A lysine on one strand of a bacterial N-acetyltransferase was the most distinctive residue of this site, since the starting antibody Fv met it through hydrogen bonding, packing and charge at once. All structures here were predicted, and the verdicts on binding came from assessing those modelled interfaces, with nothing measured.

Target sequence: MIQFVMELENKRVVAYDHQKVIGEVTFSPSPTLWIADHTEVDPSYKGQRIGNQMVQKLVEEARKEGVKILPLCPFAAAEFKKNPSYGDVLK

Starting Fv: VH: QVQLQQSGADLVRPGASVKLSCTASGFTVSNTYMHWVKQRPEQGLEWIGRIIHGVGMTKYAPKFQDKATLTADTSSNTAYLQLSSLTSEDTAVYYCGRGSPIDSWGQGTTLTVSS VL: DIVMTQSQKLMSTSVGDRVSITCKASQIVVRRVAWYQQKPGQSPKPLIYLASSRHTGVPDRFTGSGSGTDFTLTINNVQSDDLADYFCLQYFDLPYTFGAGTKLELK

The two are predicted to dock like this:
Amino acid sequence: MIQFVMELENKRVVAYDHQKVIGEVTFSPSPTLWIADHTEVDPSYKGQRIGNQMVQKLVEEARKEGVKILPLCPFAAAEFKKNPSYGDVLK
Amino acid sequence: QVQLQQSGADLVRPGASVKLSCTASGFTVSNTYMHWVKQRPEQGLEWIGRIIHGVGMTKYAPKFQDKATLTADTSSNTAYLQLSSLTSEDTAVYYCGRGSPIDSWGQGTTLTVSS
Amino acid sequence: DIVMTQSQKLMSTSVGDRVSITCKASQIVVRRVAWYQQKPGQSPKPLIYLASSRHTGVPDRFTGSGSGTDFTLTINNVQSDDLADYFCLQYFDLPYTFGAGTKLELK
């Protein structure tokens, strides 16, 4: 079972397959804005929507914290375009 | 392709201010990190700060907080570094860069502060 | 501030050798390390980001590795064109900081 974890002190959302890191979305946090600047997924997990679920987790965590997201990385930007429901946290 | 063209070398007196420019082509300056970096032979590379102009966010290294001002102009697609109260310690090559981390560098601008 | 230490200032090598340039962070930087090449009179050129990812156009003989605090740029099959200064950068926490550089020269 793949788990998606906010690691705020490591400035990333991480996907774990048990204890193995298989993907991350890195961001630059500030009190009002998180700047998502890179998305990477282990190629052997291609087609399992790992990137999509990491961005979803980032959005959920931003809602909890009351912050906006600036999706600078191309993958994250595309996810925000595909999902108008993320618009409440889009900067 | 992606290019950053910096303003030419400048010679200025102590106590003056100067504004260095960095004009982008191949991307929009307001939609990315734009950085400035200082290089001196004995002190190496020093990160001055970054700006994301489109969201009005600017961050500075503490040692440059009262020395440098980063701005940008979307209509000219240009980022600027203003340096105030110039001293001989400000003599350096200044680079602009884009990205996180910097993935494209300007050619550098040599600033000489001479009494 | 996070200090990036490149313990070797100068390294001498021969064409065809394998060279490893090290960079140690004063704290964990969660793989937000980049490597740059700079030749005399030129601006830095990007080589590696996220500790191990090559920028477009960078030859496969440049390899980045490491995690935590210890990072390495390895140049396999050194070419004469690789004569340059090499700098690491951490971009995990502000202010971003560079190592002091390692000069690579050919014997």
């Amino acid at each position: 079972m793949i788990q998606f974890v906010m690691e705020l002190e490591n400035k990333r959302v991480v996907a774990y397959d048990h204890q193995k890191v298989i993907g991350e979305v890195t961001f630059s946090p500030s009190p009002t804005l998180w700047i998502a600047d890179h998305t990477e997924v282990d190629p052997s997990y291609k087609g399992q929507r790992i990137g999509n679920q990491m961005v979803q987790k980032l959005v959920e965590e931003a809602r909890k914290e009351g912050v906006k997201i600036l999706p600078l990385c191309p993958f994250a930007a595309a996810e925000f375009k595909k999902n108008p429901s993320y618009g409440d946290v889009l900067k | 392709q992606v290019q950053l063209q910096q303003s030419g070398a400048d010679l200025v007196r102590p106590g003056a201010s100067v504004k260095l420019s960095c004009t982008a082509s191949g991307f929009t300056v307001s939609n990315t990190y734009m950085h400035w970096v200082k290089q001196r032979p004995e002190q190496g590379l020093e990160w001055i700060g970054r700006i994301i102009h489109g969201v009005g966010m600017t961050k500075y290294a503490p040692k440059f907080q009262d020395k440098a001002t980063l701005t940008a102009d979307t209509s000219s697609n240009t980022a600027y570094l203003q340096l105030s109260s110039l001293t001989s310690e400000d003599t350096a090559v200044y680079y602009c860069g884009r990205g996180s981390p910097i993935d494209s560098w300007g050619q550098g601008t040599t600033l000489t502060v001479s009494s | 501030d996070i200090v990036m230490t490149q313990s070797q200032k100068l390294m001498s090598t021969s064409v065809g050798d394998r060279v490893s340039i090290t960079c140690k962070a004063s704290q964990i930087v969660v793989r937000r390390v980049a490597w740059y090449q700079q030749k005399p009179g030129q601006s830095p050129k990007p080589l590696i980001y996220l500790a191990s990812s090559r920028h477009t156009g960078v030859p496969d003989r440049f390899t980045g590795s490491g995690s935590g605090t210890d990072f390495t740029l390895t140049i396999n099959n050194v070419q004469s064109d690789d004569l340059a200064d090499y700098f690491c950068l951490q971009y995990f926490d502000l202010p971003y900081t560079f190592g002091a550089g390692t000069k690579l020269e050919l014997k």

Numbering runs sequentially along each chain, without an antibody numbering scheme. Antibody residues are labelled heavy or light, and unlabelled residues belong to the target. The light chain gripped that lysine, Lys11, and its neighbour Asn10, while the heavy chain covered a hydrophobic patch of Leu33, Ile35, Leu70 and Leu72. Each round mutated the parent, meaning the best design up to then.

Round 1 introduced heavy N31G/Y33D. In CDR-H1, heavy Asn31 had only grazed Leu72, whereas heavy Tyr33 hydrogen-bonded to Ser28 and packed against Ile35 and Leu72. Predicted binding after these mutations was far weaker. The variant could not be placed reliably on the target. A short, charged aspartate probably made a poor substitute for a ring lying against hydrocarbon side chains.

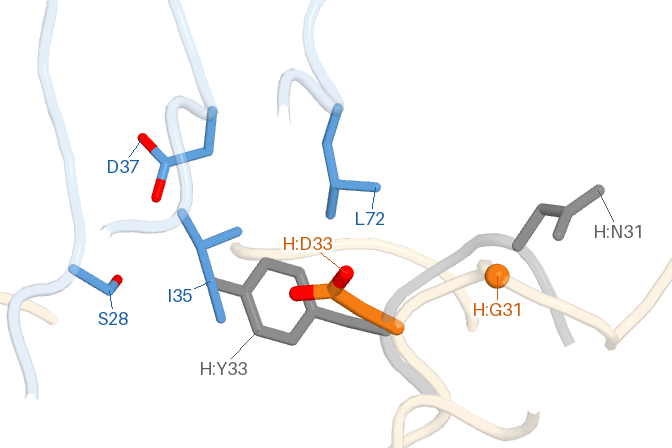
Heavy N31G/Y33D laid onto the parent's pose near Ser28, Ile35, Asp37 and Leu72, with old side chains gray, new ones orange and target residues blue. Dashes in these pictures mark polar contacts in a single prediction; only those that persist from model to model count as bonds in the text.

Round 2 combined heavy Y33R with light S53T/D93S. Besides the tyrosine's contacts, this involved light Ser53, which brushed Glu40, and light Asp93, which formed a salt bridge with Lys11. Scoring suggested much poorer binding to the target. No dependable binding mode emerged, perhaps because both chains gave up an anchor together.

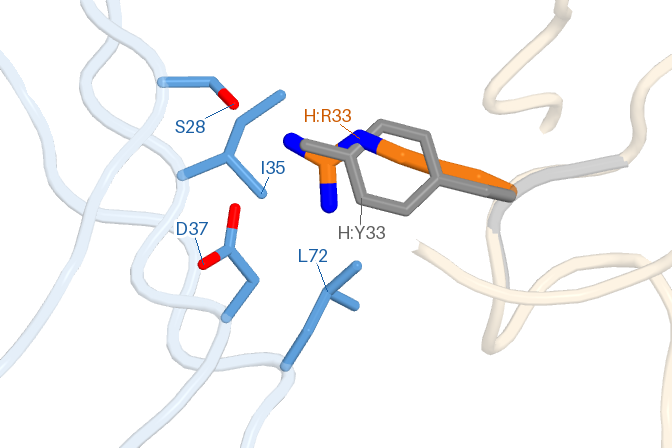
Heavy Y33R superposed on the parent's pose beside Ser28, Ile35, Asp37 and Leu72.

Round 3 paired heavy G54E with light S53K. Heavy Gly54 had no lasting contact, and light Ser53 in CDR-L2 just reached Glu40. Next to the parent, the variant was predicted to bind better, and both mutations were kept. Light Lys53 lay against Glu40 and formed a salt bridge with it, while heavy Glu54 stayed clear of the target and heavy Val55 picked up Leu33. The long, positive side chain beside an acid was the likelier contributor, though it was not tested alone.

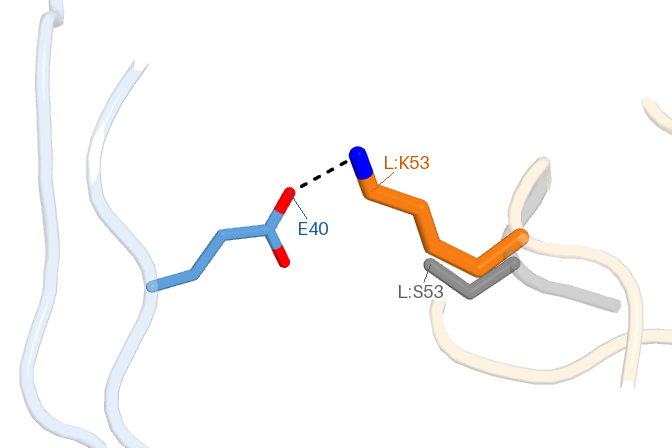
Light S53K beside Glu40.

Round 4 tested heavy N31W with light F92L. Heavy Asn31 skimmed Leu72, and light Phe92 in CDR-L3 packed against Asn10 and Lys11 while its backbone hydrogen-bonded to Lys11. In silico, affinity declined sharply relative to the parent. Light Leu92 kept the backbone bond but lost the packing, heavy Trp31 only grazed Leu70 and Leu72, and heavy Tyr33 traded Ile35 for Asp37. A branched side chain apparently could not replace the ring's flat face.

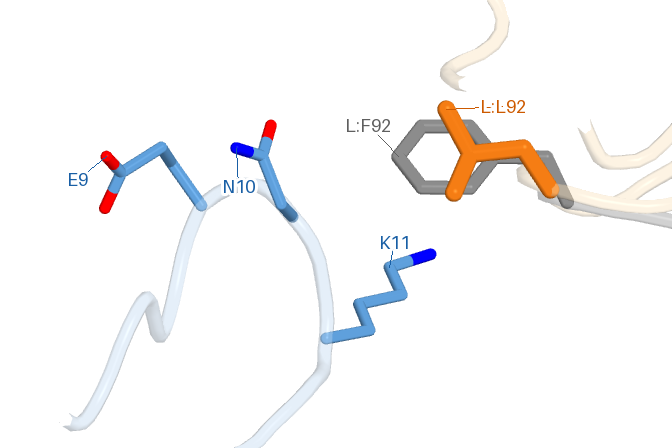
Light F92L with Glu9, Asn10 and Lys11.

Round 5 made light V30Q/D93N, changing the CDR-L1 valine that rested on Asn10 and the aspartate paired with Lys11. Modelled binding afterwards was weaker. Light Gln30 kept the packing and added a hydrogen bond to Asn10, and light Arg31 found a salt bridge with Glu40. Light Asn93, however, offered Lys11 only a neutral hydrogen bond, so the lost charge pair may have outweighed those gains.

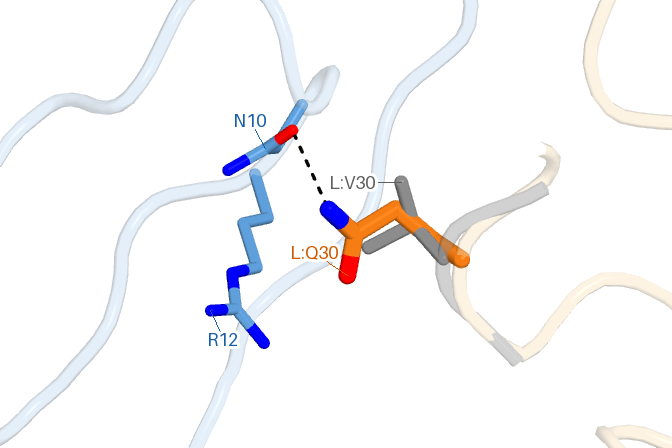
Light V30Q near Asn10 and Arg12.

Round 6 brought in light L50I/F92G. Light Leu50 had leaned on His38, and light Phe92 on Asn10 and Lys11. Scoring pointed to far poorer binding. Light Ile50 still met His38, but light Gly92 retained only the backbone bond. Light Lys53 also left Glu40, which paired with light Arg31 instead. As with leucine, the backbone bond seemed insufficient without the ring.

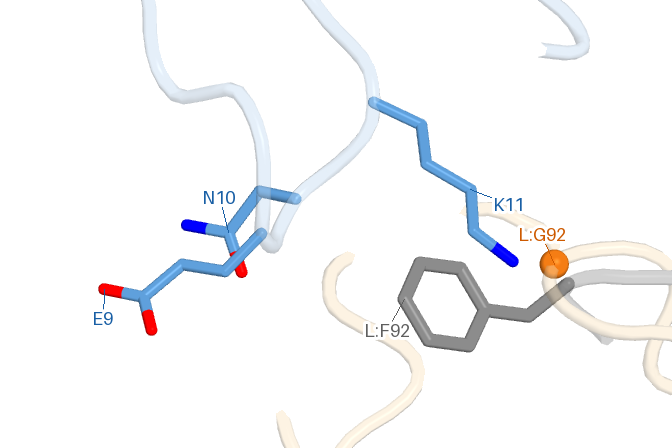
Light F92G with Glu9, Asn10 and Lys11.

Round 7 applied heavy V55I/P101M. Heavy Val55 in CDR-H2 touched Leu33, Leu70 and Lys91, while heavy Pro101 in CDR-H3 made no consistent contact. Compared with the parent, this variant was expected to bind better, and it became the new parent. Heavy Ile55 packed on Leu70 alone, and heavy Met101 reached His38. Around them, light Leu50 moved from His38 to Glu40, heavy Tyr33 shifted from Ile35 to Asp37, heavy Ile52 gained Leu72, and heavy Met57 lost Leu33. The flexible methionine plausibly covered surface that proline could not, but the two mutations were never separated.

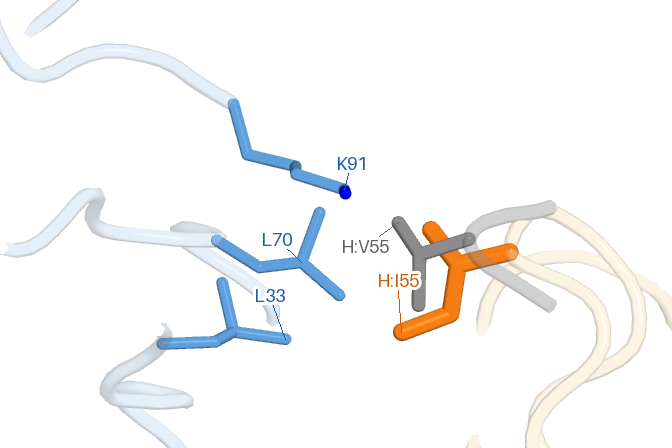
Heavy V55I among Leu33, Leu70 and Lys91.

Round 8 joined heavy M57L to light K53G. Heavy Met57 had packed against Ile35, and light Lys53 against Glu40. Computed affinity fell below the parent's. Heavy Leu57 hardly reached Ile35, light Gly53 lost touch with the target, and heavy Tyr33 dropped a hydrogen bond it had been making to Asp37. Light Leu50 regained His38, but both mutated positions probably needed more reach.

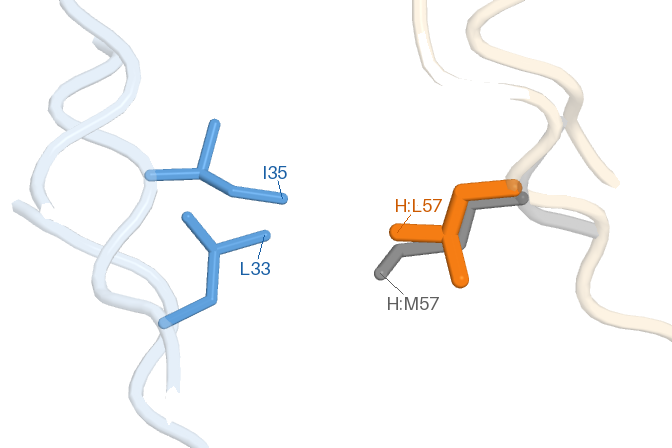
Heavy M57L near Leu33 and Ile35.

Round 9 tried heavy Y33T with light L50E. In this parent, heavy Tyr33 hydrogen-bonded to Ser28 and Asp37 and packed on Asp37 and Leu72, while light Leu50 rested on Glu40. Binding after the change was predicted to be much weaker. The model settled on no trustworthy arrangement. Threonine was probably too short to stand in for tyrosine, and a glutamate beside Glu40 would invite repulsion.

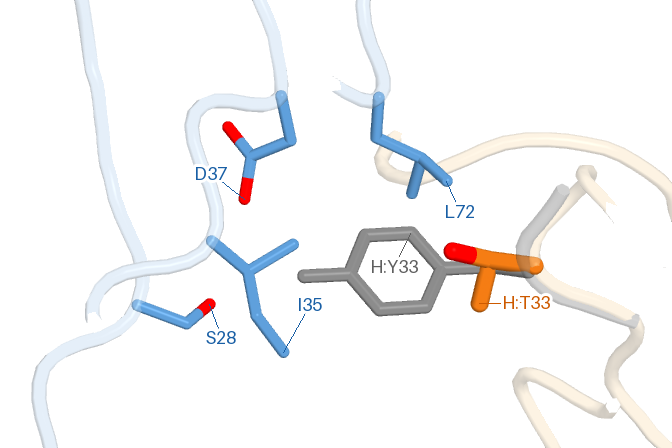
Heavy Y33T overlaid on the parent's pose with Ser28, Ile35, Asp37 and Leu72.

Round 10 combined heavy Y33R with light V30Q, replacing the same tyrosine and the valine on Asn10. Scoring indicated far poorer binding, and the variant's placement was again uncertain. Light V30Q had been compatible with a defined complex in round 5, so suspicion fell on the arginine. Even with Asp37 nearby, positive charge did not appear to make up for the ring.

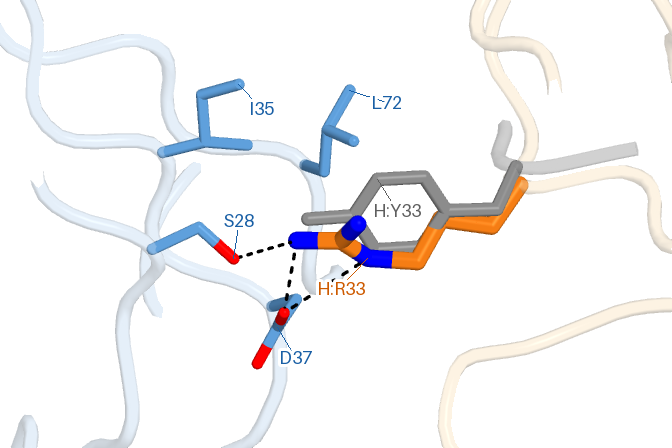
Heavy Y33R with Ser28, Ile35, Asp37 and Leu72.

Round 11 introduced heavy T28S/H53A/T58V, at CDR-H1 and CDR-H2 positions that had no regular contact with the target. Set against the parent, the variant bound better in the model, and all three mutations were carried forward. The new residues did not engage the target either, although heavy Tyr33 recovered Ile35 and heavy Ile52 lost Leu72. The contacts did not explain the gain, which may have come from a change in loop shape.

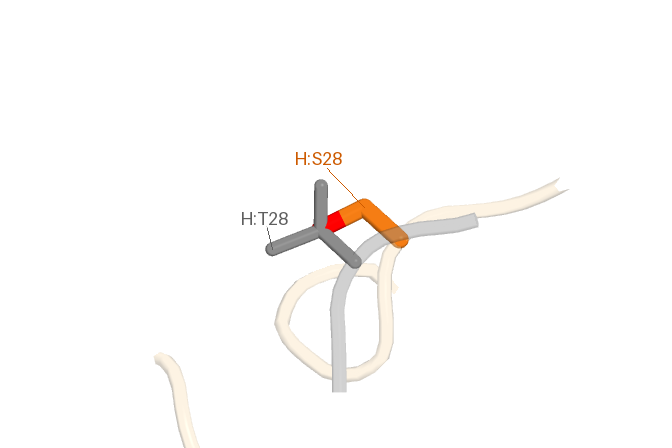
Heavy T28S, with no target residue close enough to be drawn.

Round 12 made heavy S30A and light F92E/D93G. Heavy Ser30 had brushed Leu72, while light Phe92 and light Asp93 held Lys11 by packing and by charge. In silico, affinity dropped far below the parent's. Light Glu92 took over the salt bridge without the packing, and light Gly93 and heavy Ala30 made no stable contact. Light Arg31 paired with Glu24 but approached the like-charged Arg12. Heavy Tyr33 lost Asp37, and heavy Arg50 lost a hydrogen bond to Ser28. Charge alone seemed unable to replace ring and acid together.

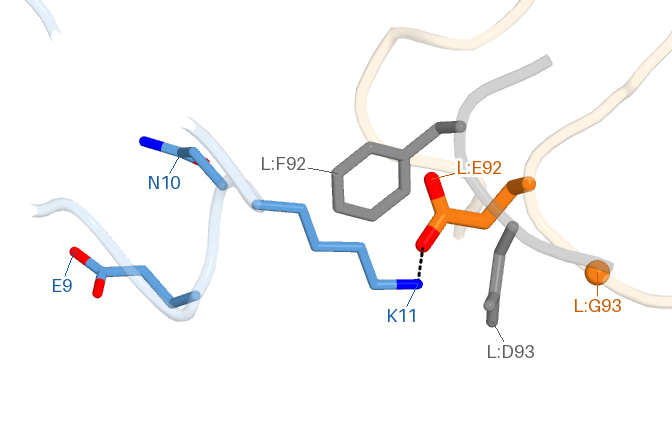
Light F92E/D93G with Glu9, Asn10 and Lys11.

Round 13 tested heavy Y33F/S100R. Heavy Tyr33 now packed on Ile35, Asp37 and Leu72 and hydrogen-bonded to Asp37, which heavy Ser100 also touched. Predicted binding after these mutations was weaker. Heavy Arg100 formed a salt bridge with Asp37 and a hydrogen bond to Thr26. Heavy Phe33, however, lost the hydrogen bond and Ile35, and heavy Arg50 let go of Ser28. The tyrosine hydroxyl may have mattered, or the bulky arginine may have unsettled its neighbours.

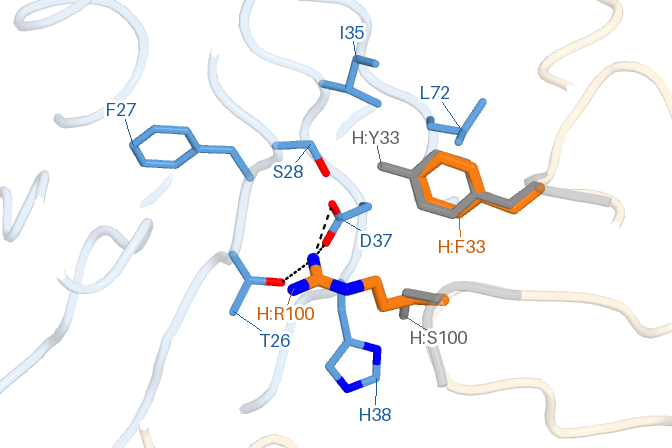
Heavy Y33F/S100R with Thr26, Ser28, Ile35, Asp37, His38 and Leu72.

Round 14 paired heavy I55A with light F92Y, altering the isoleucine on Leu70 and the ring on Asn10 and Lys11. Scoring suggested poorer binding to the target. Light Tyr92 preserved the phenylalanine's contacts and added a hydrogen bond to the Glu9 backbone. Heavy Ala55 scarcely reached Leu70, though heavy Ile52 gained Leu72 and heavy Met57 gained Ile35. Lost hydrophobic bulk over Leu70 was the likelier cause, leaving the tyrosine's own value unresolved.

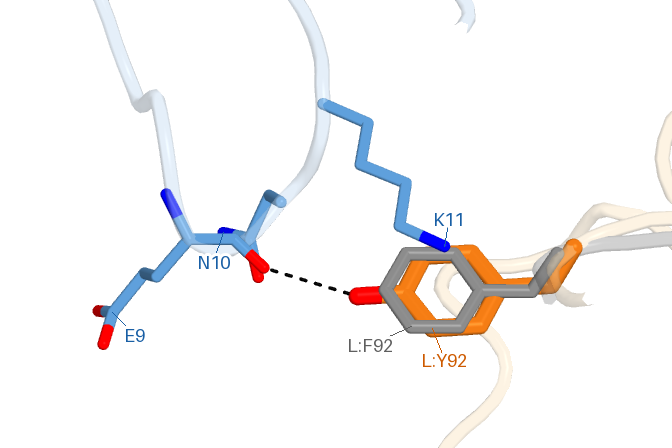
Light F92Y with Glu9, Asn10 and Lys11.

Round 15 combined heavy Y33W with light D93S. Heavy Tyr33 had spanned Ile35, Asp37 and Leu72, and light Asp93 had paired with Lys11. Next to the parent, the variant was predicted to bind far worse. Heavy Trp33 kept the hydrophobic contacts but lost Asp37, and light Ser93 only grazed Lys11. Each chain had surrendered a polar interaction, and both losses could have contributed.

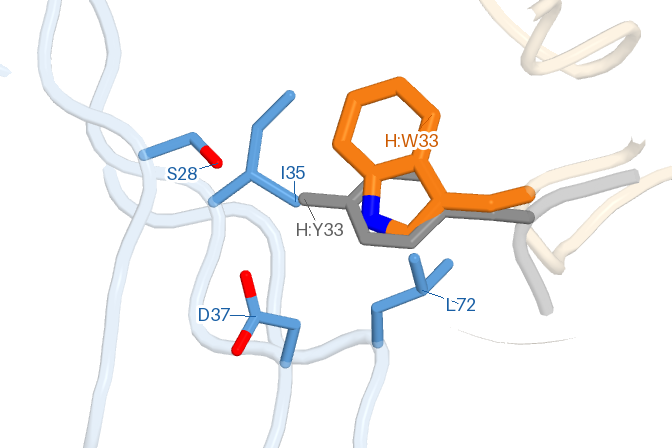
Heavy Y33W with Ser28, Ile35, Asp37 and Leu72.

Round 16 applied heavy N31Y and light F92E/D93K, changing the asparagine at the edge of Leu72 and the ring and acid on Lys11. Computed affinity declined steeply relative to the parent. Heavy Tyr31 made only glancing contacts with Leu72, Cys73 and Lys81. Light Glu92 bridged to Lys11 without packing, while light Lys93 stayed away, as like charges would suggest. Light Arg31 again sat near Arg12 and Glu24, and heavy Tyr33 and heavy Arg50 lost their hydrogen bonds. The resemblance to round 12 implicated the CDR-L3 mutations.

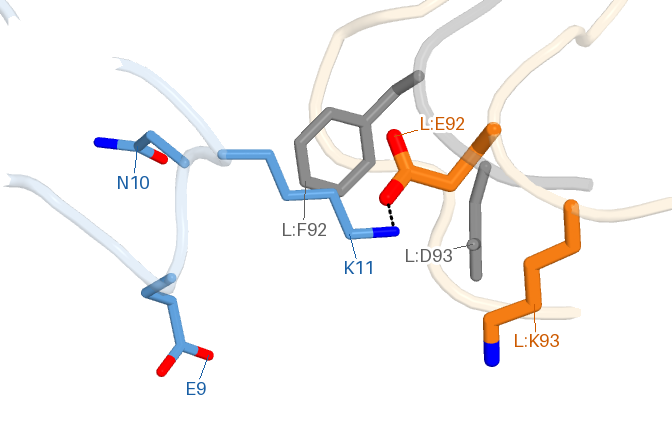
Light F92E/D93K with Glu9, Asn10 and Lys11.

Round 17 made heavy S30A/I52M. Heavy Ser30 lightly touched Leu72, and heavy Ile52 packed against Ile35. Binding afterwards was expected to be much weaker. No convincing complex formed, so there were no contacts to explain why. The rigid, branched isoleucine may have fitted the patch better than methionine, but heavy S30A had also been present in round 12 and could not be cleared.

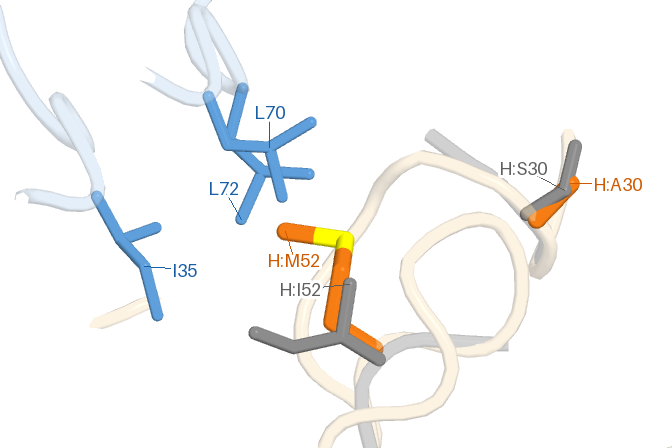
Heavy S30A/I52M laid onto the parent's pose near Ile35, Leu70 and Leu72.

Round 18 tried heavy E54R with light L50V. Heavy Glu54 had come to skim Leu70 and Leu72, and light Leu50 rested on Glu40. Scoring suggested essentially unchanged binding, and the parent was retained. Heavy Arg54 brushed Leu70 and Pro71, while light Val50 loosely touched Glu24, His38 and Glu40. Unless opposing effects cancelled, neither the charge at heavy 54 nor the leucine's extra length counted for much.

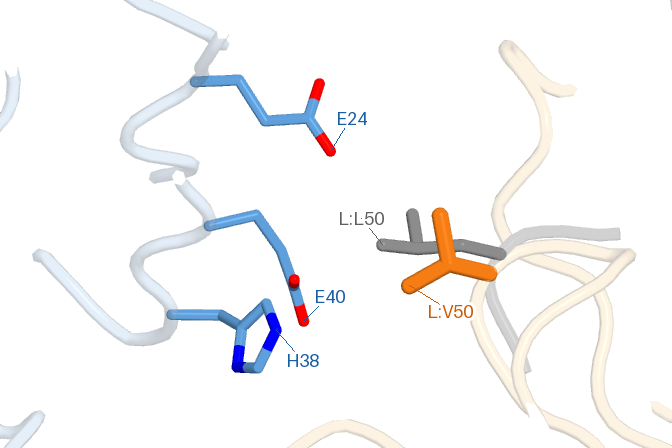
Light L50V with Glu24, His38 and Glu40.

The best design overall was the round 11 variant, carrying heavy T28S/H53A/G54E/V55I/T58V/P101M and light S53K. Its interface was modelled with confidence, and its predicted binding was far better than that of the starting Fv.

Final Fv: VH: QVQLQQSGADLVRPGASVKLSCTASGFSVSNTYMHWVKQRPEQGLEWIGRIIAEIGMVKYAPKFQDKATLTADTSSNTAYLQLSSLTSEDTAVYYCGRGSMIDSWGQGTTLTVSS VL: DIVMTQSQKLMSTSVGDRVSITCKASQIVVRRVAWYQQKPGQSPKPLIYLASKRHTGVPDRFTGSGSGTDFTLTINNVQSDDLADYFCLQYFDLPYTFGAGTKLELK

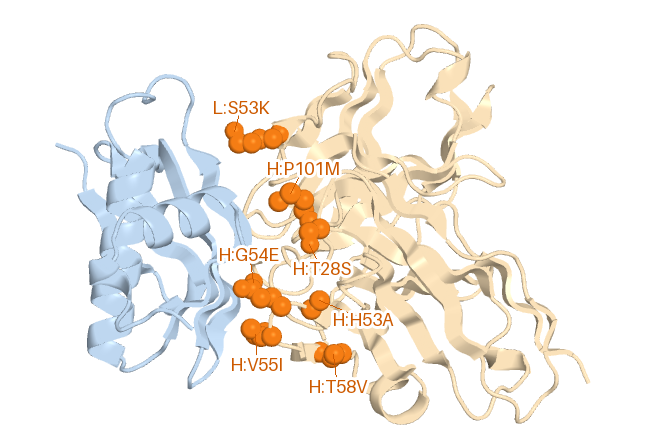
The whole final complex, with the target pale blue, the antibody pale orange and side chains that differ from the start shown as orange spheres.

Although mutations always came in groups, the predictions consistently favored two anchors. One was tyrosine at heavy 33, with its ring on Ile35 and Leu72 and its hydroxyl available to Asp37 or Ser28. The other was an aromatic ring at light 92 beside aspartate at light 93, giving Asn10 and Lys11 a packing surface and Lys11 a counter-charge.

Around these, the models favored sizeable hydrophobic side chains: heavy Ile52 on Ile35, heavy Ile55 on Leu70, heavy Met57 on Leu33 and heavy Met101 on His38. A long, positive residue at light 53 suited Glu40. Heavy Arg50 on Ser28, heavy Ser100 on Asp37, light Val30 on Asn10 and light Arg32 on the backbone of Asn10 and Lys11 completed the interface, while heavy 54 and light 50 appeared more tolerant.

The predictions argued against small or charged residues at heavy 33, removing the ring at light 92, neutralizing or reversing the charge at light 93, and trimming side chains over the hydrophobic patch. Variants that gained a hydrogen bond or salt bridge while giving up one of those features still fared worse in the models.